# Sequence Changes in a Minibinder Against the Cell Division Protein ZapA

Target, ZapA from an unclassified Clostridium: MAKQYIDVLIDGKVYSLGGSETEGYVQQIATYLNGKIFQLKAQPGFLKMPEDYQSIMTYLNLADDYFKEKESAKHLHPTKRAWKKRHTV

Starting design, a 92-residue minibinder: DEEDEDEEIEEEAAKVRRRKGLFKYQLDKKWRRLEKKNDPESQEQMRLLRILGEELIEIAEEVLEDLEDGEDEDVREPIVILQIFFAMFMNS

Co-folded model of the target and the binder:
């Protein structure tokens, strides 16, 4: 009902996110992001790159994980989405 | 009734369109900063930034399609992901 702002800590910085999702759900995604960032920082040479490049690589890794998970979900219900697209008239 | 549902869906769609537009604007700003550096690393960052922009825009387009289909569960994760990427992108 009322708009909520949920504070998340990502890579040592606080971001205030406005939305309609629960805090638990948003914090779960933030925890996942922090885990990926931690893994990237552990790679040799990652921290020597410019910060803009570090951020871009982080975003790309997260987007790639999203599309991989969405592809896995299609295997559970592969025809449902295709059927809905076909009925666009 | 039906008009209330259509208004709620349109409100969510308008939010997604606005975030997509703001993201495209911020991409352009970061692109111009990289152009000013004009070195091999900045050129590679520009290439990656284009790929990221296309992926995030695709997520936004899928959310708009799913909202029109009335599939609330399918849009929860991508909406939060878009919010987080936008917030990090603006502050990076």

The target site combines a helical surface rich in greasy and aromatic residues (Y25, I29, Y53, I56, Y59, L60, L62, Y66, F67) with strand residues I10, Y15 and L17, and the loop residues S20 and E21. In the starting design, helices 2 and 3 of the binder supply the contacts, with one salt bridge from K30 on helix 1. Helix 2 lies along target residues Y53 to K70. Helix 3 runs from E21 and Y25 towards Y15 and Y59.

All structures and effects reported here are computed from predicted complexes judged at the interface, not measured. Whether any of these designs really binds is unknown. Each variant is compared with the current lead, which is at first the starting design.

## 1. E12→K

The E12→K variant shows better predicted binding, and it becomes the current lead. Residue 12 is on the binder's helix 1 and has no steady target contact as glutamate or as lysine. Elsewhere, binder Q83 now touches target L17, while binder E58 loses F67. Binder E77 is no longer close to the like-charged target E69, which may ease some repulsion. The contacts at position 12 itself do not explain the gain.

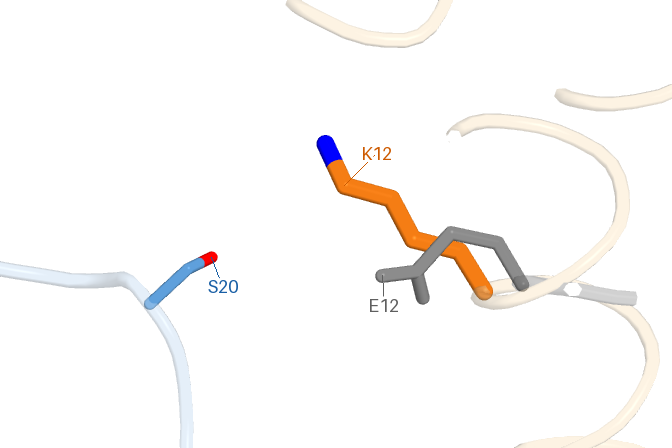
Close-up of E12→K, with the old side chain in gray, the new one in orange and target residue S20 in blue. In every panel, a dashed line is a polar contact in that particular model; the text follows the consensus of the predictions, so the two can differ.

## 2. R18→E/P78→A

The thing to know about R18→E/P78→A is that it is predicted to strengthen the interaction with the target; both swaps are carried forward. Residue 18, on helix 1, has no steady target contact before or after its charge reversal. Residue 78, on helix 3, rests against target Y66 both as proline and as alanine. Alanine generally suits a helix better than proline, which may help, but the swaps were made together and their shares cannot be separated.

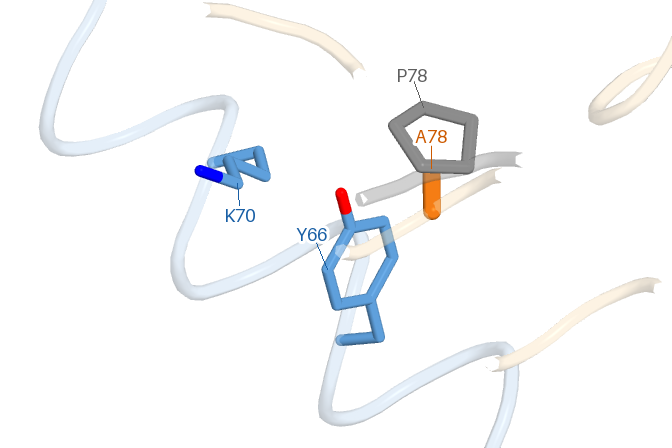
Close-up of P78→A, with target residues Y66 and K70 drawn.

## 3. R19→M/V80→I

With the current lead as the baseline, R19→M/V80→I keeps predicted affinity for the target at baseline, and the lead stays as it was. On helix 1, R19 only grazes target G18, and M19 loses even that. On helix 3, V80 meets I29, whereas the larger I80 reaches E21, Y25, V26 and I29. Binder E44 also gains contact with Y53. The additional contact brings no predicted benefit, so valine may already fill this spot well enough.

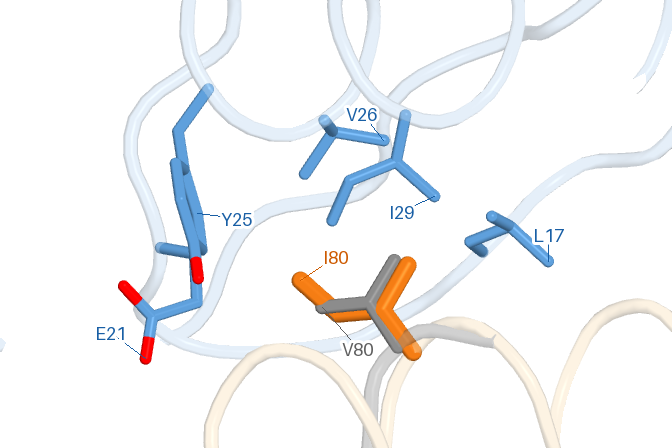
Close-up of V80→I, with target residues L17, E21, Y25, V26 and I29 drawn.

## 4. E55→N/E77→D

For the E55→N/E77→D swap, the predicted binding call is weakened relative to the current lead, which is retained. On helix 2, E55 touches target A63 despite lying near the like-charged D64; N55 merely skims L60. On helix 3, D77 keeps its backbone hydrogen bond to Y25 and its contact with I29, and adds another hydrogen bond to Y25, but loses Y66. Binder L49 also loses I56, although E44 gains Y53 and D66 gains a salt bridge with K70. Both new side chains are shorter, which probably limits their reach. The pair does not show which swap matters more.

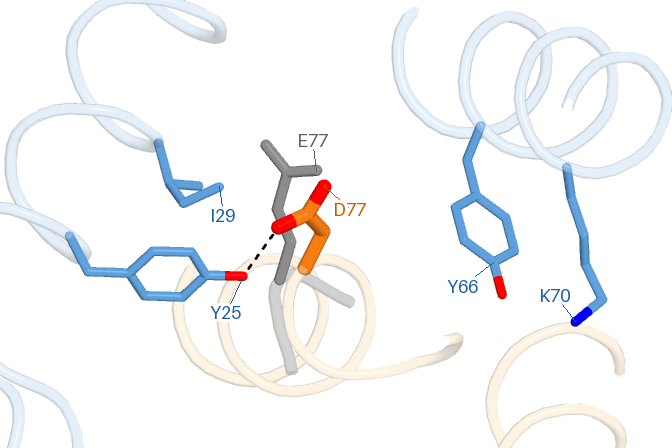
Close-up of E77→D, with target residues Y25, I29, Y66 and K70 drawn.

## 5. L48→A/Q83→L

Predicted affinity after L48→A/Q83→L stands far below that of the current lead, and neither swap is kept. In the lead, L48 on helix 2 covers target Y53 and I56. Q83 on helix 3 touches L17, and its side chain hydrogen-bonds to the backbone of G18. The variant gives no reliable placement on the target, so its new contacts cannot be read. Leucine cannot make the hydrogen bond that glutamine makes, a likely part of the loss, but the trial does not isolate either swap.

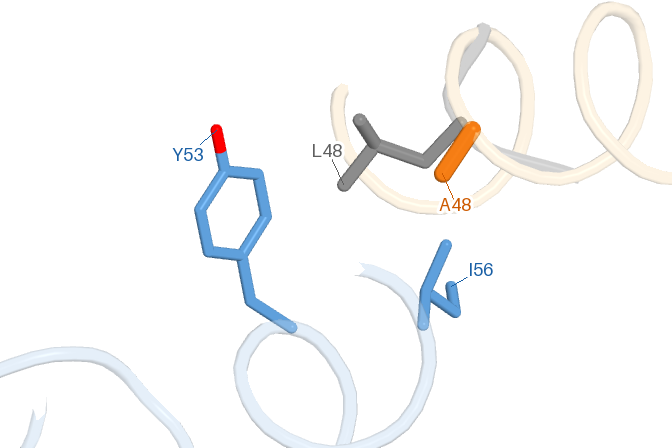
Close-up of L48→A, with the variant laid onto the earlier design's pose and target residues Y53 and I56 drawn.

## 6. E62→K

The E62→K variant shows far poorer predicted binding, so E62 remains in the lead. This helix 2 residue makes only slight contact with target F67 in the lead, though in the starting design it forms a salt bridge with K70. With lysine, the model no longer settles on a dependable bound arrangement. A positive charge facing this basic stretch of the target would probably be repelled, whereas glutamate's negative charge is compatible with it.

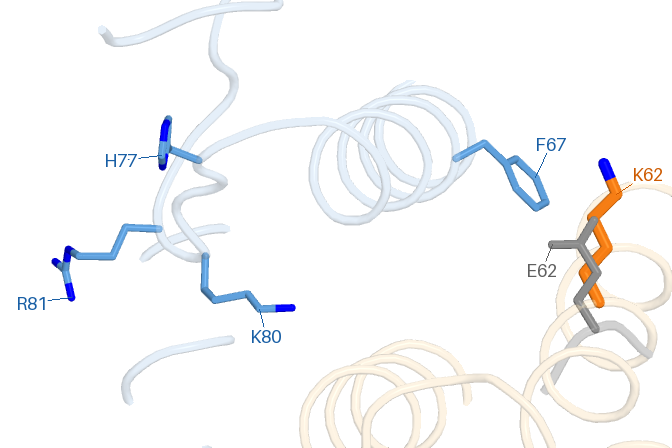
Close-up of E62→K, with target residues F67, H77, K80 and R81 drawn.

## 7. R19→K/Q45→M

The thing to know about R19→K/Q45→M is that it is predicted to leave the interaction with the target at about the same strength; the lead does not change. K19 on helix 1 loses the faint contact R19 has with G18. On helix 2, Q45 just brushes D52, while M45 settles against D52, Y53 and I56. Binder R76, however, loses its contact with E21. Methionine's greasy contact may be offset by that loss, though the pair cannot prove it.

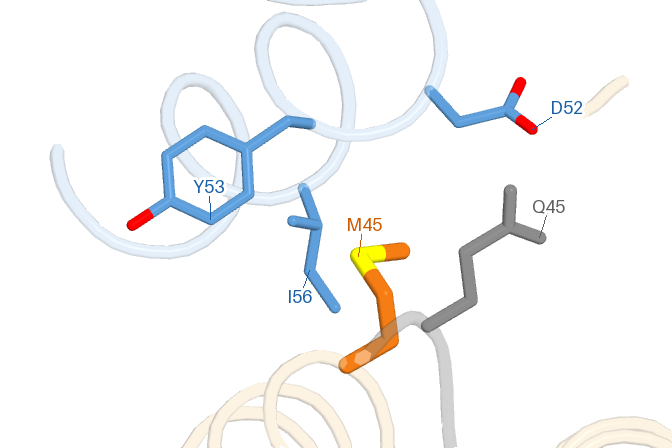
Close-up of Q45→M, with target residues D52, Y53 and I56 drawn.

## 8. F85→I

With the current lead as the baseline, F85→I raises predicted affinity for the target by a large margin and becomes part of the new lead. On helix 3, F85 lies against target L33, L62 and A63; I85 instead meets Y59 and L62. Binder I81 also loses contact with I29 and Y66, so the gain does not come from touching more residues. A plausible reason is size: isoleucine stays greasy but is less bulky than phenylalanine, and may fit this surface with less crowding.

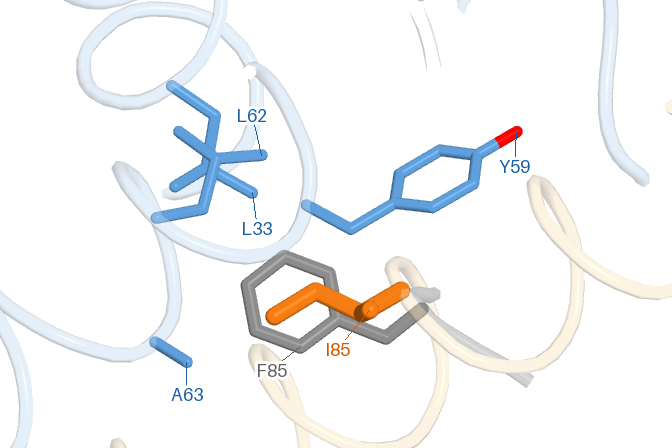
Close-up of F85→I, with target residues L33, Y59, L62 and A63 drawn.

## 9. P40→E/I81→V

For the P40→E/I81→V swap, the predicted binding call is unchanged relative to the current lead, and neither residue is carried forward. Residue 40, at the helix 2 end, has no steady target contact in either form. On helix 3, I81 meets L33, while V81 meets Y66 and F67. Nearby, binder E77 gains Y66 and A78 gains F67, but I59 loses Y66 and E62 comes close to the like-charged target E71. Valine and isoleucine are both greasy, which may be all this position needs.

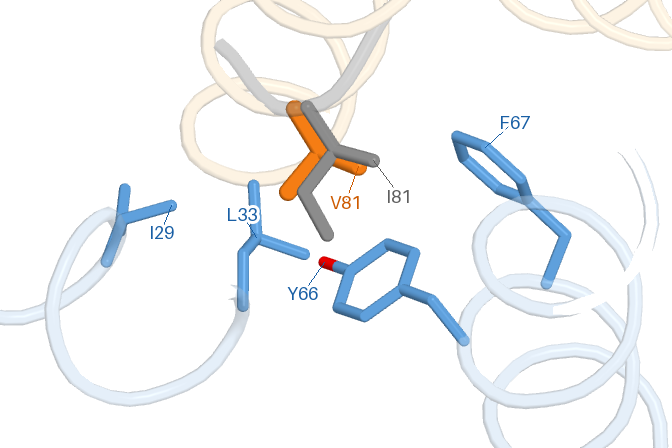
Close-up of I81→V, with target residues I29, L33, Y66 and F67 drawn.

## 10. E44→M/L48→A/D74→N

Predicted affinity after E44→M/L48→A/D74→N stands above that of the current lead, and all three swaps are carried forward. On helix 2, E44 only brushes target Y53, while M44 lies firmly against it. A48 keeps L48's contact with Y53 but gives up I56. Residue 74, on helix 3, has no steady contact either way. Binder Q45 now covers Y53 and I56, and E41 reaches P50. Greasy methionine probably suits aromatic Y53 better than charged glutamate does, but the gain belongs to the set. L48→A was also in the failed pair with Q83→L, so its effect may depend on its partners.

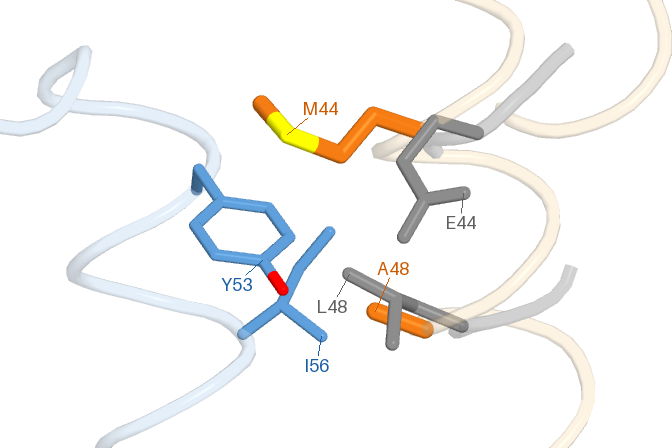
Close-up of L48→A and E44→M, with target residues Y53 and I56 drawn.

## 11. K20→R

The K20→R variant shows essentially unchanged predicted binding, and the lead stays in place. Residue 20, on helix 1, has no steady target contact as lysine or as arginine. The swap also preserves the positive charge, so a flat result is unsurprising.

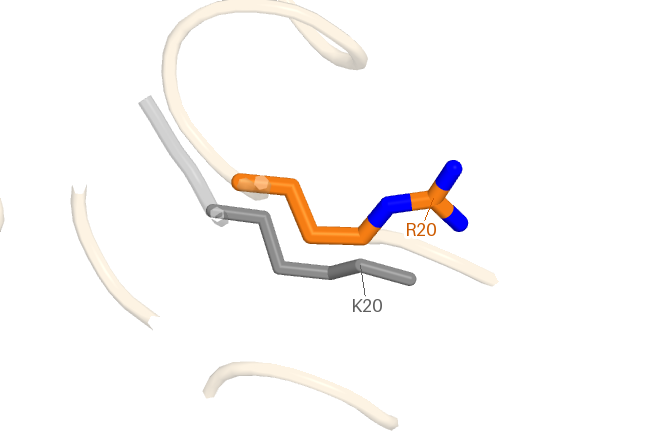
Close-up of K20→R, with no target residue close enough to be drawn.

## 12. K15→H/E77→L

The thing to know about K15→H/E77→L is that it is predicted to weaken the interaction with the target; the lead is retained. On helix 1, H15 gains a fleeting contact with G18. On helix 3, L77 keeps E77's backbone hydrogen bond to Y25 and its contact with I29. The losses lie elsewhere: R19's side-chain hydrogen bond to the backbone of G18, Q45's contact with I56 and Q83's with L17. Binder K12 gains a salt bridge with target E21, and V80 gains Y25, but binder E71 now sits near E21, like charge to like. The lost contacts may contribute, but neither swap can be singled out.

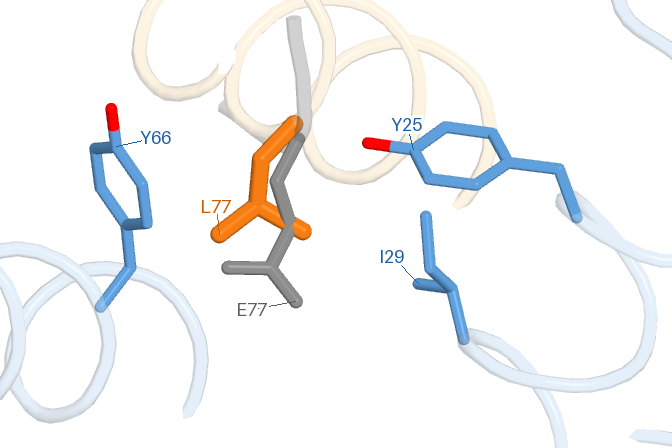
Close-up of E77→L, with target residues Y25, I29 and Y66 drawn.

## 13. E55→A

With the current lead as the baseline, E55→A lowers predicted affinity for the target, and E55 is kept. On helix 2, E55 touches A63 and D64, and its side chain hydrogen-bonds to the backbone of D64 even though the two acids are close. A55 touches only F67. Binder Q45 also loses Y53 and I56, while K12 gains a salt bridge with E21. Alanine's short, nonpolar side chain cannot replace the hydrogen bond, which probably accounts for part of the drop.

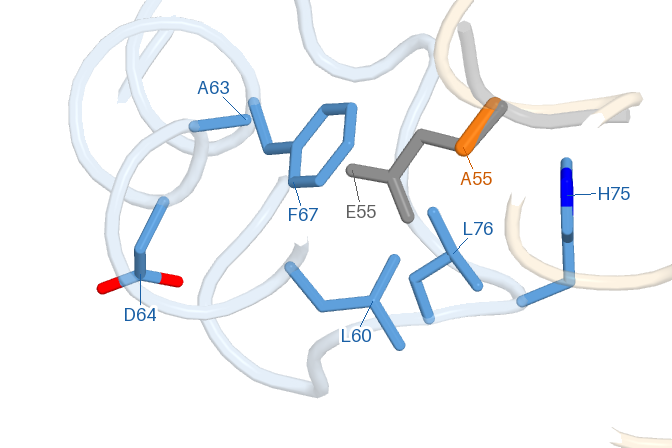
Close-up of E55→A, with target residues L60, A63, D64, F67, H75 and L76 drawn.

## 14. E77→L

For the E77→L swap, the predicted binding call is far weaker than the current lead, which stays unchanged. Here the swap is tested alone. L77 retains the backbone hydrogen bond to Y25 and the contact with I29, and even adds Y66. Yet binder E55 loses its hydrogen bond to the backbone of D64, and binder E71 comes near the like-charged target E21. The contacts at position 77 do not explain the loss; the changes elsewhere may contribute.

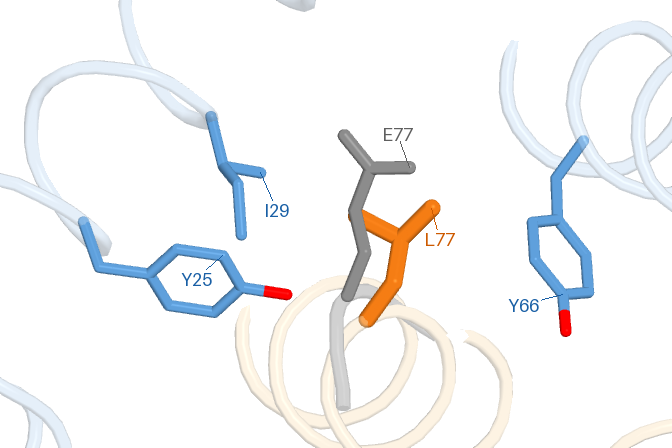
Close-up of E77→L, with target residues Y25, I29 and Y66 drawn.

## 15. I51→K/E77→L

Predicted affinity after I51→K/E77→L stands far below that of the current lead, and neither swap is adopted. On helix 2, K51 still touches target L60, as I51 does, but a charged side chain is probably a poorer partner for that greasy residue. L77 again keeps Y25 and I29. Binder R76 loses its contacts with E21 and Y25. Since E77→L alone is also predicted to be far worse, the harm cannot be assigned to K51.

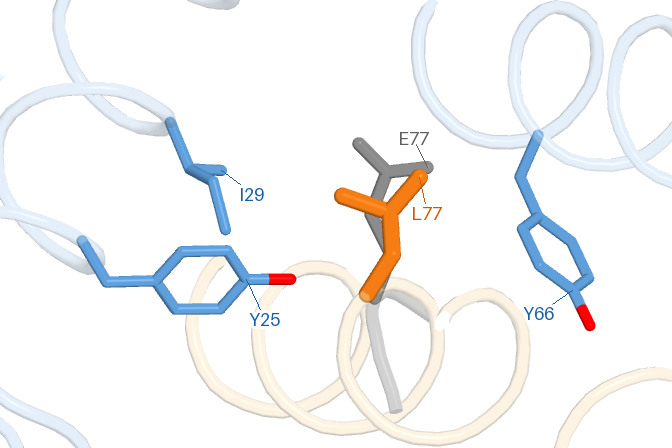
Close-up of E77→L in this variant, with target residues Y25, I29 and Y66 drawn.

## 16. I81→V

The I81→V variant shows much the same predicted binding, so the lead keeps I81. On helix 3, I81 lightly touches I29 and L33, and V81 only I29. The two side chains are similar in character and the contact is slight, which fits the flat result, as it does in the earlier pair with P40→E.

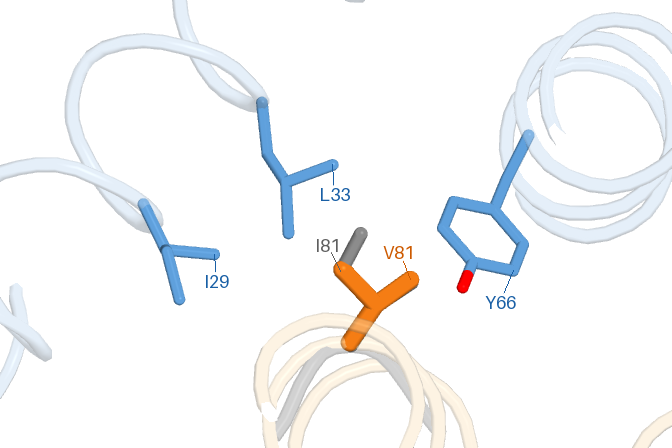
Close-up of I81→V, with target residues I29, L33 and Y66 drawn.

## 17. R76→E

The thing to know about R76→E is that it is predicted to weaken the interaction with the target severely; R76 stays. On helix 3, R76 lies against E21 and Y25 and forms a salt bridge with E21. With glutamate there, the model finds no trustworthy bound pose. The swap replaces an attraction with a likely repulsion between two acids.

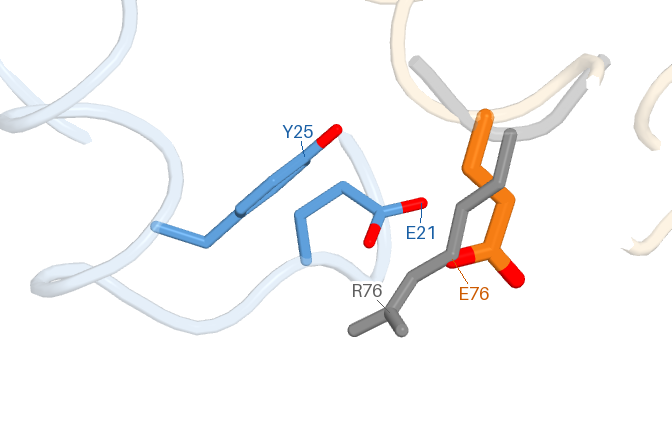
Close-up of R76→E, with target residues E21 and Y25 drawn.

## The best design

The best design overall is the lead formed by E44→M/L48→A/D74→N, which also carries E12→K, R18→E, P78→A and F85→I. It is predicted to bind far better than the starting design, with a confident modelled interface.

Final design: DEEDEDEEIEEKAAKVRERKGLFKYQLDKKWRRLEKKNDPESQMQMRALRILGEELIEIAEEVLEDLEDGEDENVREAIVILQIIFAMFMNS

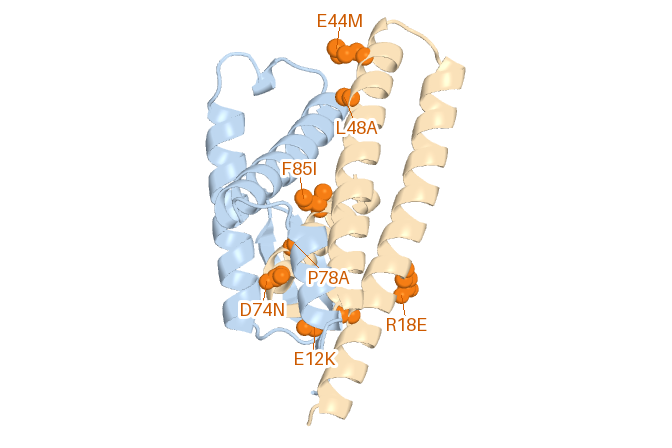
The whole final complex, with the target in pale blue, the binder in pale orange and the side chains that differ from the start as orange spheres.

## What this target wants from a binder

The predictions favor a binder whose helices 2 and 3 cover the target's greasy surface while placing charges carefully at its edges.

On helix 3, position 76 should be positive to pair with target E21; a negative charge is the thing to avoid. Position 77 favors glutamate. Leucine is costly there even alone, for reasons the local contacts do not reveal, while aspartate was tested only alongside another swap. Position 83 appears to suit glutamine, which can bond to the backbone of G18, though its leucine swap was not isolated. Position 85 favors isoleucine over bulkier phenylalanine beside Y59 and L62. Positions 80 and 81 accept either valine or isoleucine, with little predicted difference.

On helix 2, position 55 favors glutamate, which reaches A63 and the backbone of D64; alanine falls short, and asparagine did poorly in a pair. Position 62 should not become lysine near the target's basic residues. Greasy methionine at 44 and small alanine at 48 look suitable around Y53, but only as part of a combined gain. Greasy isoleucine at 51 is a sensible match for L60, though the lysine test there was confounded.

Contact alone is an incomplete guide: some swaps add contacts without a predicted gain, and E12→K helps without any steady contact of its own.